# Mutational analysis of a minibinder to a Lacticaseibacillus paracasei protein

## Starting design

The starting design was a 71-residue minibinder modelled against a sterol carrier protein domain-containing protein from Lacticaseibacillus paracasei. Nothing was tested at the bench, and all structures and binding effects were computed.

Target sequence: MCATIKPYMMARIVNLKNFFYKYPAPQDAKADLVFRLHDDNIADNDGYWHLCVSDDGIELEKVEQSSESVEISIQQLSKIFMVAQTATGLARRGQIIATAEEAAELDSVRVKQSPSLVDYF

Starting binder sequence: MSLLEKLKEVEKKAYEDKSISPEDIFNEIVKIVDEHKEELENMPEIIFSDGKLKIKIIGSPIITLQFRIEQ

This is the structural model for those sequences.
Amino acid sequence: MCATIKPYMMARIVNLKNFFYKYPAPQDAKADLVFRLHDDNIADNDGYWHLCVSDDGIELEKVEQSSESVEISIQQLSKIFMVAQTATGLARRGQIIATAEEAAELDSVRVKQSPSLVDYF
Amino acid sequence: MSLLEKLKEVEKKAYEDKSISPEDIFNEIVKIVDEHKEELENMPEIIFSDGKLKIKIIGSPIITLQFRIEQ
Repeated sequence: MCATIKPYMMARIVNLKNFFYKYPAPQDAKADLVFRLHDDNIADNDGYWHLCVSDDGIELEKVEQSSESVEISIQQLSKIFMVAQTATGLARRGQIIATAEEAAELDSVRVKQSPSLVDYF
Repeated sequence: MSLLEKLKEVEKKAYEDKSISPEDIFNEIVKIVDEHKEELENMPEIIFSDGKLKIKIIGSPIITLQFRIEQ
């Protein structure tokens, strides 16, 4: 039996504001939370972000800091919104720090039929 | 050094040094993309494909990066 190296595919969000500005959230998505986003490779992404999602659309703003925030890396945020993992599942596995309510809010924003944002090329 | 020259250097490094993880290669590409963001803002989509290394940058403006290594 030979060991074979499988194709390795990685994807991530680069411009956070542009990504969410164009993101096709469900019409009934609802969220109002702050997340502390860790990004070791793109400093402009690293920091606290206030996400507001309603039927008026998605608003995302960098804020100075918050005592109550979801703690999440860019890798995990990309898994939620690009690769169809759930925030609830990531929180259960300890891969993000979020309350059940915060994770459910994030999951309400996810497009219904993922992972159409990542394609094979 | 241009964007394409930097990407070719990463590809060469990836072929020559098998101890470098795919994740390290990806993160290096991420840094190059971020360094060249002004150049990339005017391009709709870039696909770099040479040998086993394939890179897709979705831009105008830049939104995501995809990276693949084939066997």

Binder strand 3 lay alongside a target strand, with backbone hydrogen bonds joining binder L65, F67 and I69 to target R12, M10 and Y8, respectively. Binder helix 2 rested against target Y8, M10, R12, N41 and I42, and its K37 formed a salt bridge with target D44. From strand 2, binder K54 and K56 reached target F121.

A script chose the mutations. Each design was built on and compared with the baseline, the best design up to that point.

## Design 1: V30W and R68L

V30W with R68L was expected to weaken the complex greatly. Binder V30 had fitted against target R12 and I42, while R68 had leaned on target F121 and hydrogen-bonded to its backbone. The variant had no reliable pose. Tryptophan may have been too bulky, and leucine could not supply the side-chain hydrogen bond.

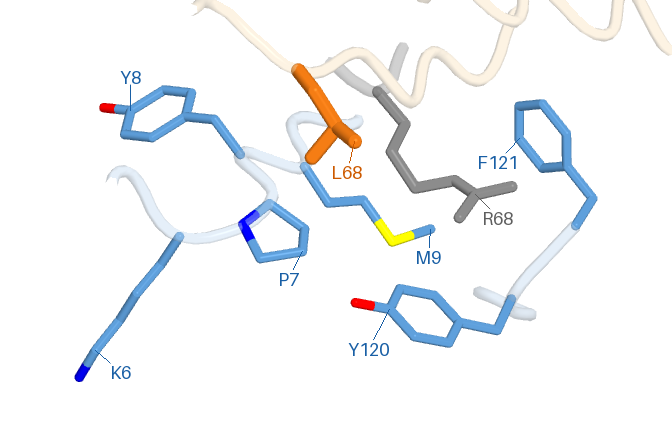
R68L near target Y8, M9 and F121, with the variant overlaid on the earlier pose (old side chain gray, new orange, target residues blue). Here and below, any dashes link polar atoms that lie close in one sampled model; the text counts only contacts that most of the models share.

## Design 2: D34N and S60L

The D34N/S60L variant was predicted to be a far worse binder than the baseline. Binder D34 had contacted target I42, and S60 had only grazed target K22. No dependable pose emerged, and these modest contacts did not explain the loss.

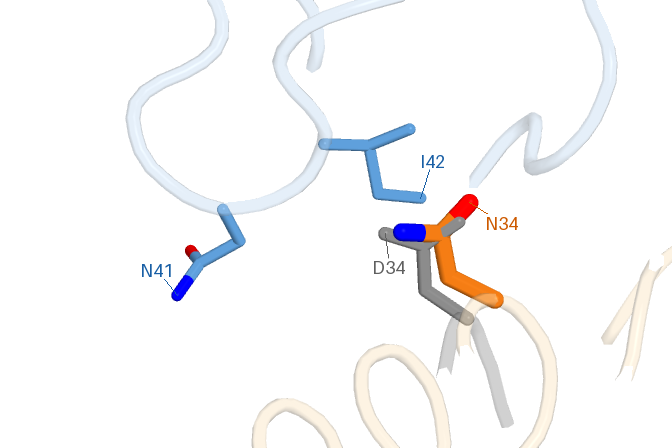
D34N beside target N41 and I42.

## Design 3: K56R and Q66Y

Computed affinity after K56R and Q66Y stood about level with the baseline, which was retained. Binder R56 traded a salt bridge with target D119 for a hydrogen bond to the target Y120 backbone. Binder Y66 kept glutamine's contacts with target A11 and F121 and added M82 and Y120, but gave up V118 and a hydrogen bond to the D119 backbone. New aromatic packing may have offset the lost polar interactions.

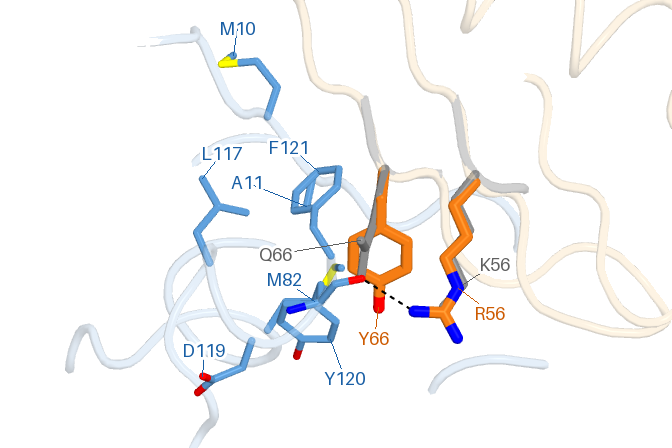
Q66Y and K56R among target A11, M82, D119, Y120 and F121.

## Design 4: K54L and Q66L

With K54L and Q66L, the modelled interaction suffered. Both original binder residues had touched target F121, and Q66 had also hydrogen-bonded to the target D119 backbone. The leucines offered only nonpolar contact, but without a trustworthy pose the cause remained open.

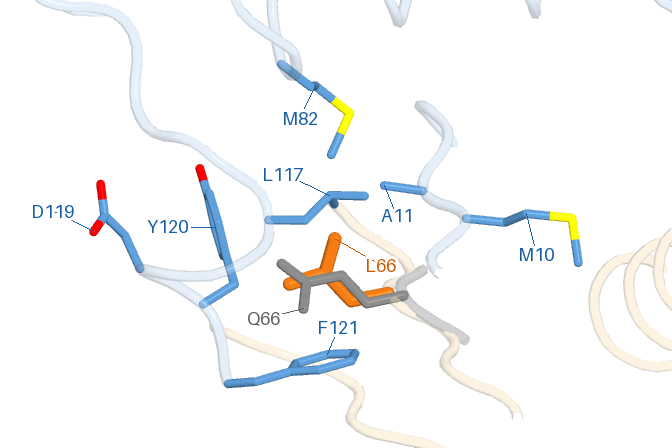
Q66L near target A11, D119 and F121.

## Design 5: E23I and K56M

E23I with K56M compared unfavorably with the baseline in predicted binding. Binder E23 had rested on target M10, and K56 had paired with target D119. The variant could not be placed with confidence. Methionine could replace neither lysine's salt bridge nor the hydrogen bond that R56 had made, which may have contributed.

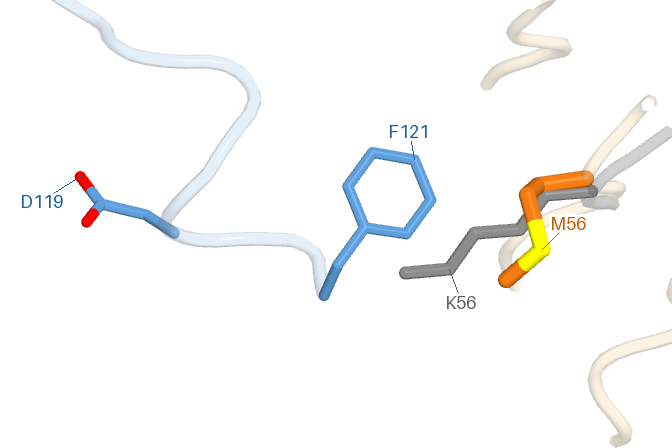
K56M beside target D119 and F121.

## Design 6: Q66H and F67W

Q66H with F67W was expected to leave the strength of the complex about unchanged, and the baseline stayed. The pose shifted: binder H66 left the target A11 and F121 site for M9, and W67 paired with the backbone of target Y8 instead of M10. New backbone bonds from binder S60 and P61 accompanied the loss of the K56 salt bridge. The strand could apparently adopt another register, or alignment of paired residues, at little cost.

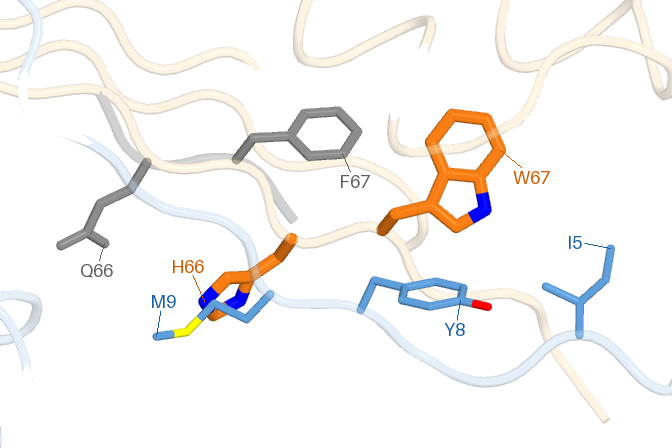
Q66H and F67W near target I5, Y8 and M9, with the old binder overlaid on the new pose.

## Design 7: K31N and Q66E

The K31N/Q66E variant was modelled as roughly as good a binder as the baseline and did not replace it. Binder N31 hydrogen-bonded to target N41, which lysine had only brushed. The pose again shifted, bringing binder E66 against target M9, while P61 took over from I63 in pairing with target V14 and N15. One set of backbone bonds seemed to substitute for another.

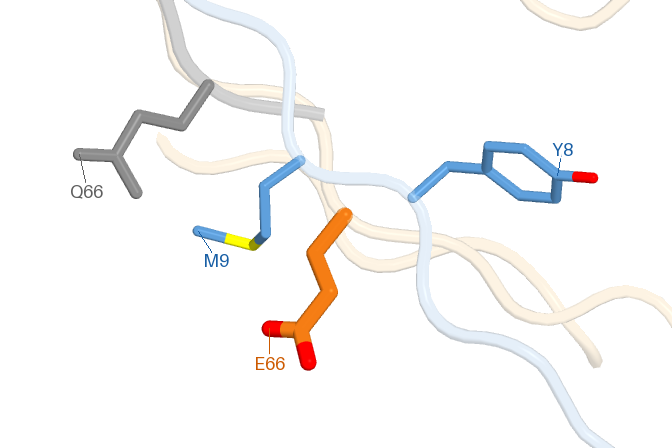
Q66E beside target Y8 and M9, with the old binder overlaid on the new pose.

## Design 8: I55G and Q66L

Predicted affinity after I55G and Q66L stood far below that of the baseline, and no credible pose was found. Binder I55 had made little contact with target F121, so glycine may instead have destabilized the binder's own strand 2. Q66L again removed the hydrogen bond to target D119, although other replacements had shown that bond to be dispensable.

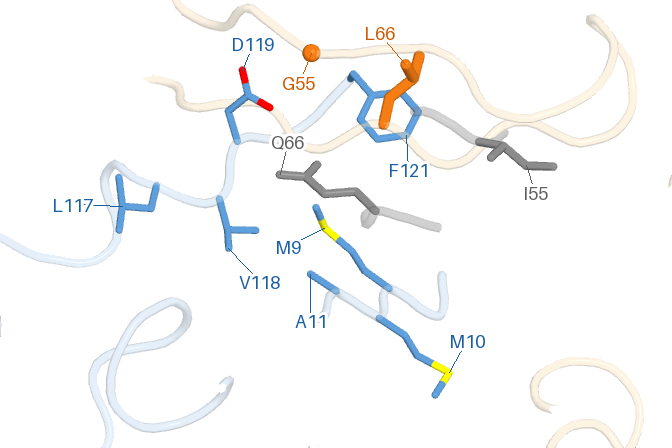
Q66L and I55G near target A11, D119 and F121, with the variant overlaid on the earlier pose.

## Design 9: E23D and D34Q

With E23D and D34Q, the computed interaction suffered severely, leaving the pose uncertain. The first mutation shortened a binder side chain that had reached target M10, and the second removed a charge beside target I42. Both designs replacing D34 had now fared poorly, but neither isolated it.

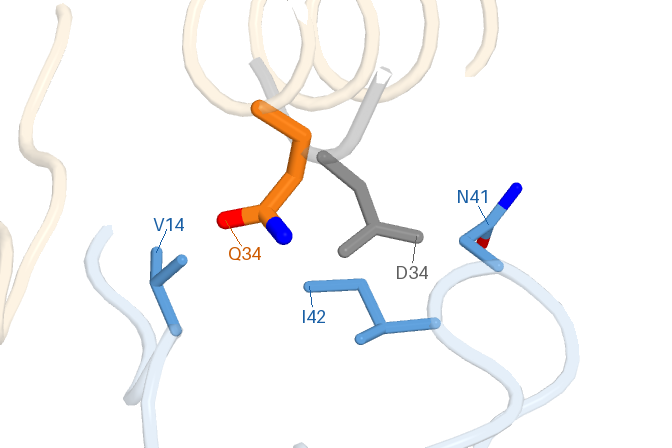
D34Q near target V14, N41 and I42.

## Design 10: N27P and K37Y

N27P with K37Y fell far short of the baseline in predicted binding and gave no reliable pose. Binder N27 had hydrogen-bonded to target N41, and K37 had paired with target D44. Proline probably disrupted helix 2, and tyrosine lacked the charge for the salt bridge.

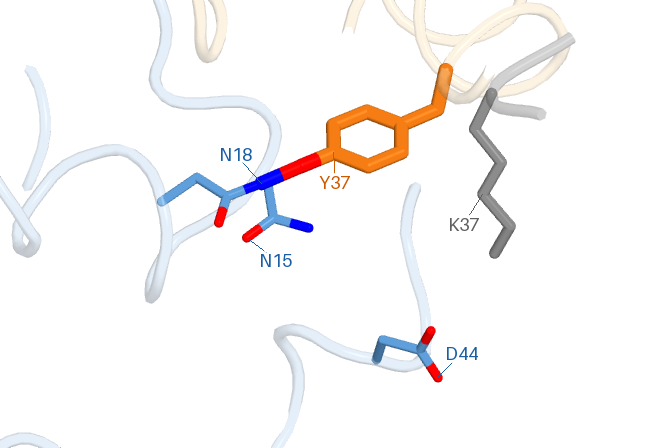
K37Y near target N15, N18 and D44.

## Design 11: T64I and Q66F

T64I with Q66F was expected to strengthen the complex, and this design became the baseline. Strand 3 slid by one residue. Binder position 64 left target F19 and M82 to pair with the R12 backbone and contact V14, while F66 paired with and lay against target M10. Binder K56 exchanged its salt bridge for a hydrogen bond to the target Y120 backbone. Both new side chains favor strands and met nonpolar partners, plausibly stabilizing this register, though their contributions were not separated.

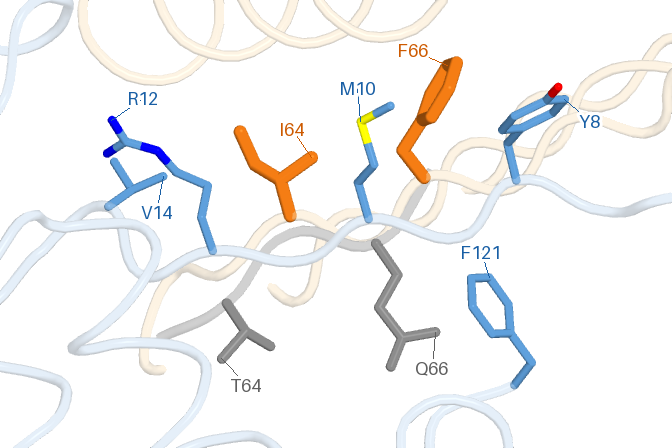
Q66F and T64I near target M10, R12 and V14, with the old binder overlaid on the new pose.

## Design 12: F26Y and E41D

The F26Y/E41D variant was predicted to be a much poorer binder than the new baseline, with no dependable pose. Binder F26 had nestled against target M10, A11 and R12, where an added hydroxyl may have been hard to accommodate. Binder E41 had hydrogen-bonded to target N15, possibly beyond the reach of aspartate.

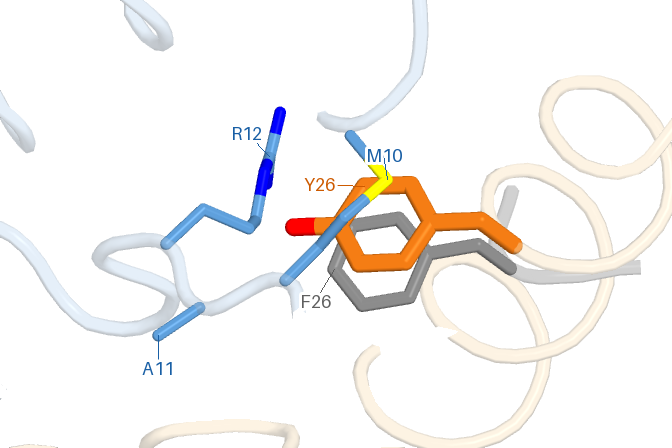
F26Y beside target M10, A11 and R12.

## Design 13: L65M and F67Y

Modelled affinity after L65M and F67Y stood below that of the baseline. Binder L65 had contacted target A11, Y120 and F121, whereas methionine reached V118 instead. Binder Y67 kept target M9 and gained a backbone bond to Y8 but lost P7 and F121. Reduced packing against the target's terminal aromatic residues was a likely cause.

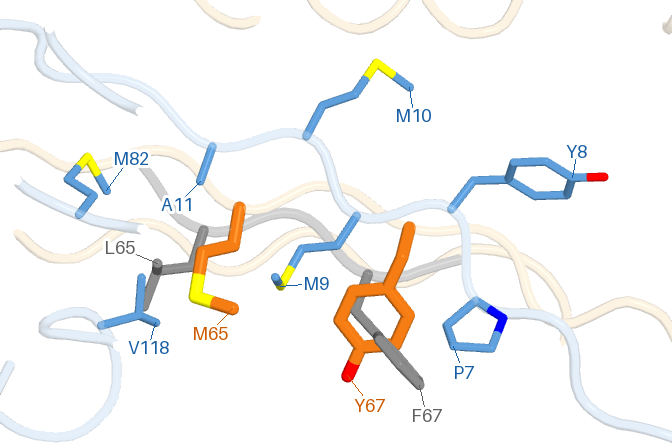
L65M and F67Y near target P7, Y8, M9, A11 and V118.

## Design 14: I58N and P61N

With I58N and P61N, the predicted interaction benefited greatly, and both were carried into a new baseline. Binder position 58 had no stable target contact before or after. Position 61 moved from target N18 and F19 to M82 as strand 3 slid two residues further, pairing binder I62, I64 and F66 with target R12, M10 and Y8. Binder G59 gained a hydrogen bond to target N18, and F26 shifted toward Y8 and M9. Removing proline may have freed the backbone for this arrangement, but N58 could also have reshaped the loop.

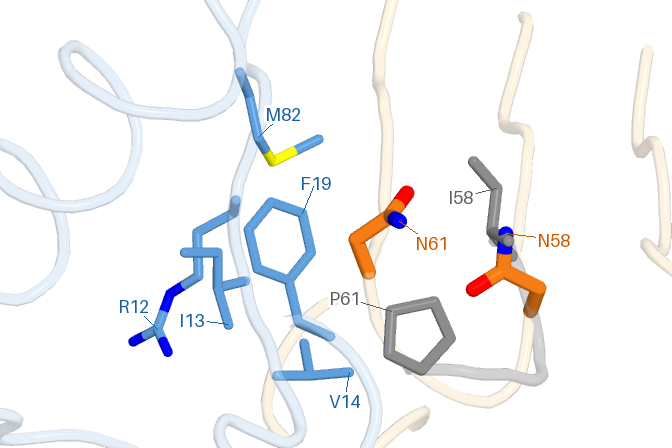
P61N and I58N near target R12, V14, F19 and M82, with the old binder overlaid on the new pose.

## Design 15: I63V and L65K

I63V with L65K was about equivalent to the baseline in computed binding and was not adopted. Binder V63 kept target A11, Y120 and F121 but no longer reached M82. Binder K65 preserved leucine's contacts with target M9 and F121, presumably through the hydrocarbon portion of its side chain.

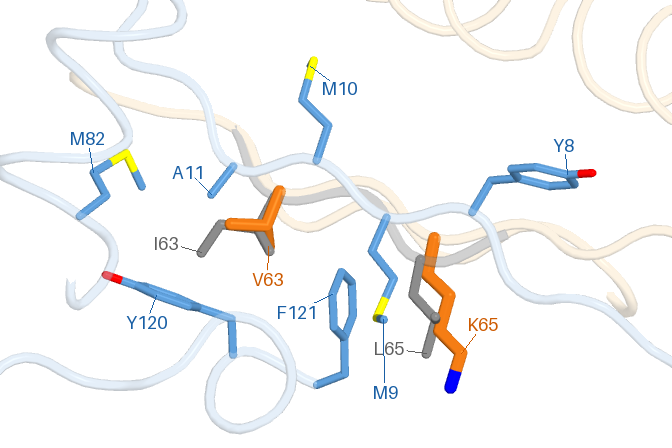
I63V and L65K among target M9, A11, M82, Y120 and F121.

## Design 16: D34I and I63L

D34I with I63L was expected to weaken the complex substantially. Binder I34 touched target N41 as well as I42, but helix 2 lost the contacts of N27 with N41 and V30 with I42, along with the K37 salt bridge. Binder L63 exchanged target M82 for M9. Since V63 had given up M82 without evident penalty, a disturbed helix seemed the likelier cause, although leucine's different branching could also have mattered.

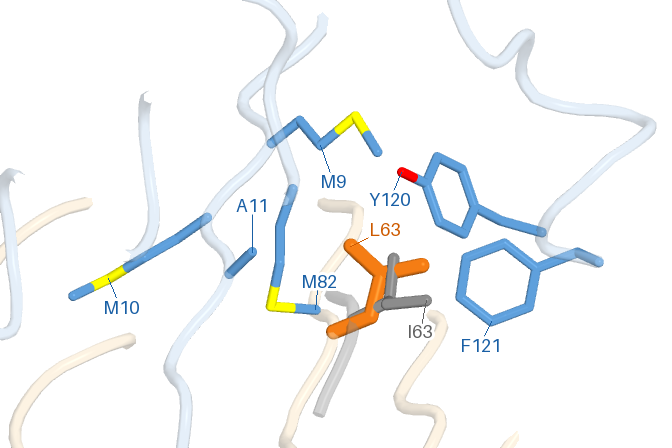
I63L among target M9, A11, M82, Y120 and F121.

## Design 17: V30I and K37P

The V30I/K37P variant was modelled as a far worse binder than the baseline. Binder I30 kept target R12 and I42 and added N41, but P37 lost the salt bridge to target D44. Binder P22 and F26 also came away from target Y8. Proline may have distorted helix 2 in addition to removing its charge pair.

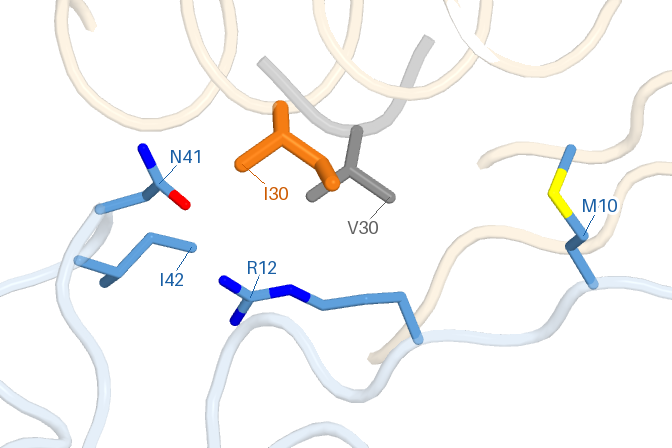
V30I near target M10, R12, N41 and I42.

## Design 18: P22G and S60A

Predicted affinity after P22G and S60A stood far below that of the baseline. Binder G22 scarcely reached target Y8, against which the proline ring had rested. Binder A60 retained serine's backbone bonds to target V14 and N15 and its contacts with N18 and F19. The visible loss was thus at position 22, though a role for the serine hydroxyl was not excluded.

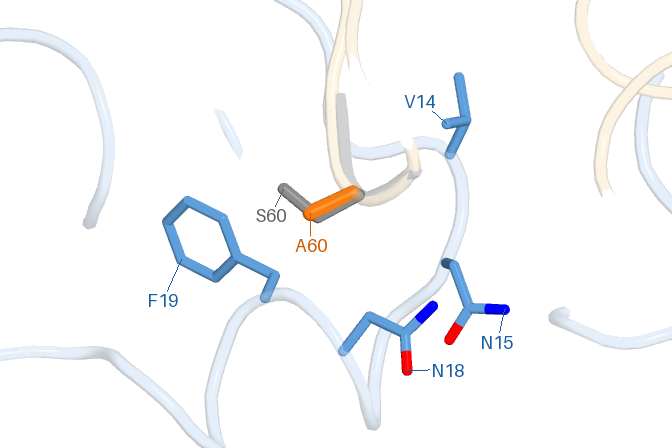
S60A beside target V14, N15, N18 and F19.

## Design 19: S60N and N61P

With S60N and N61P, the computed interaction suffered heavily, and no convincing pose remained. Binder S60 had paired with target V14 and N15, and N61 had contacted target M82. Proline had been tolerated at 61 in earlier registers but may not have suited this one. The larger residue at 60 was another possible cause.

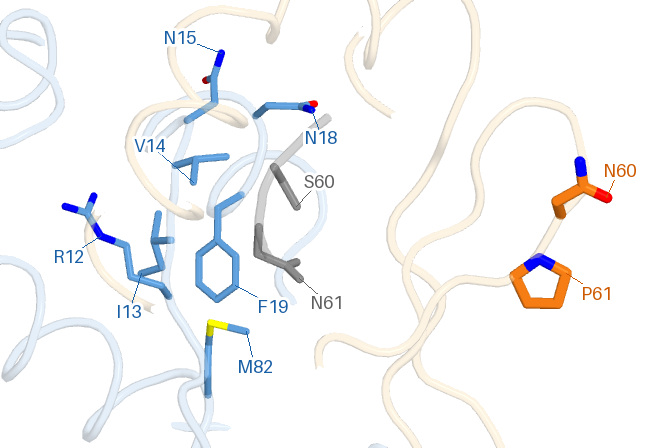
S60N and N61P near target V14, N15, F19 and M82, with the variant overlaid on the earlier pose.

## Final design and target preferences

Design 14, carrying I58N, P61N, T64I and Q66F, was the best overall. It had a confidently modelled interface and was predicted to bind far better than the starting design.

Final binder sequence: MSLLEKLKEVEKKAYEDKSISPEDIFNEIVKIVDEHKEELENMPEIIFSDGKLKIKINGSNIIILFFRIEQ

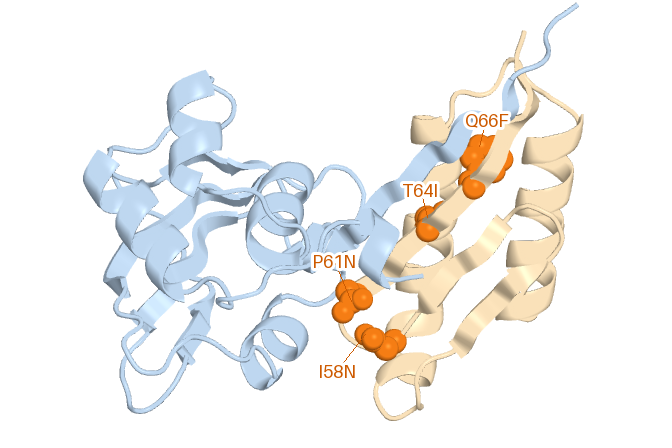
The final complex, with the target pale blue, the binder pale orange and side chains that differ from the start shown as orange spheres.

The predictions favored a long strand pairing, with the backbones of binder S60, I62, I64, F66, R68 and E70 bonded along the target from N15 to T4. Both improvements shifted the register, although other shifts brought no gain. The preferred strand carried isoleucines at 62 and 64 against target V14 and M10, phenylalanines at 66 and 67 against Y8 and P7, and asparagine at 61 beside M82. Position 63 suited isoleucine or valine against target A11, Y120 and F121, while 65 accepted leucine or lysine against M9 and F121.

On helix 2, the predictions favored keeping P22 against target Y8, phenylalanine at 26 over M10, a compact nonpolar residue at 30 against I42, aspartate at 34, and lysine at 37 opposite D44. They disfavored new prolines in this helix, glycine at 22 or 55, replacement of S60, and restoring proline at 61 in the final register. Because mutations were always made in pairs, each single-position preference remained an inference.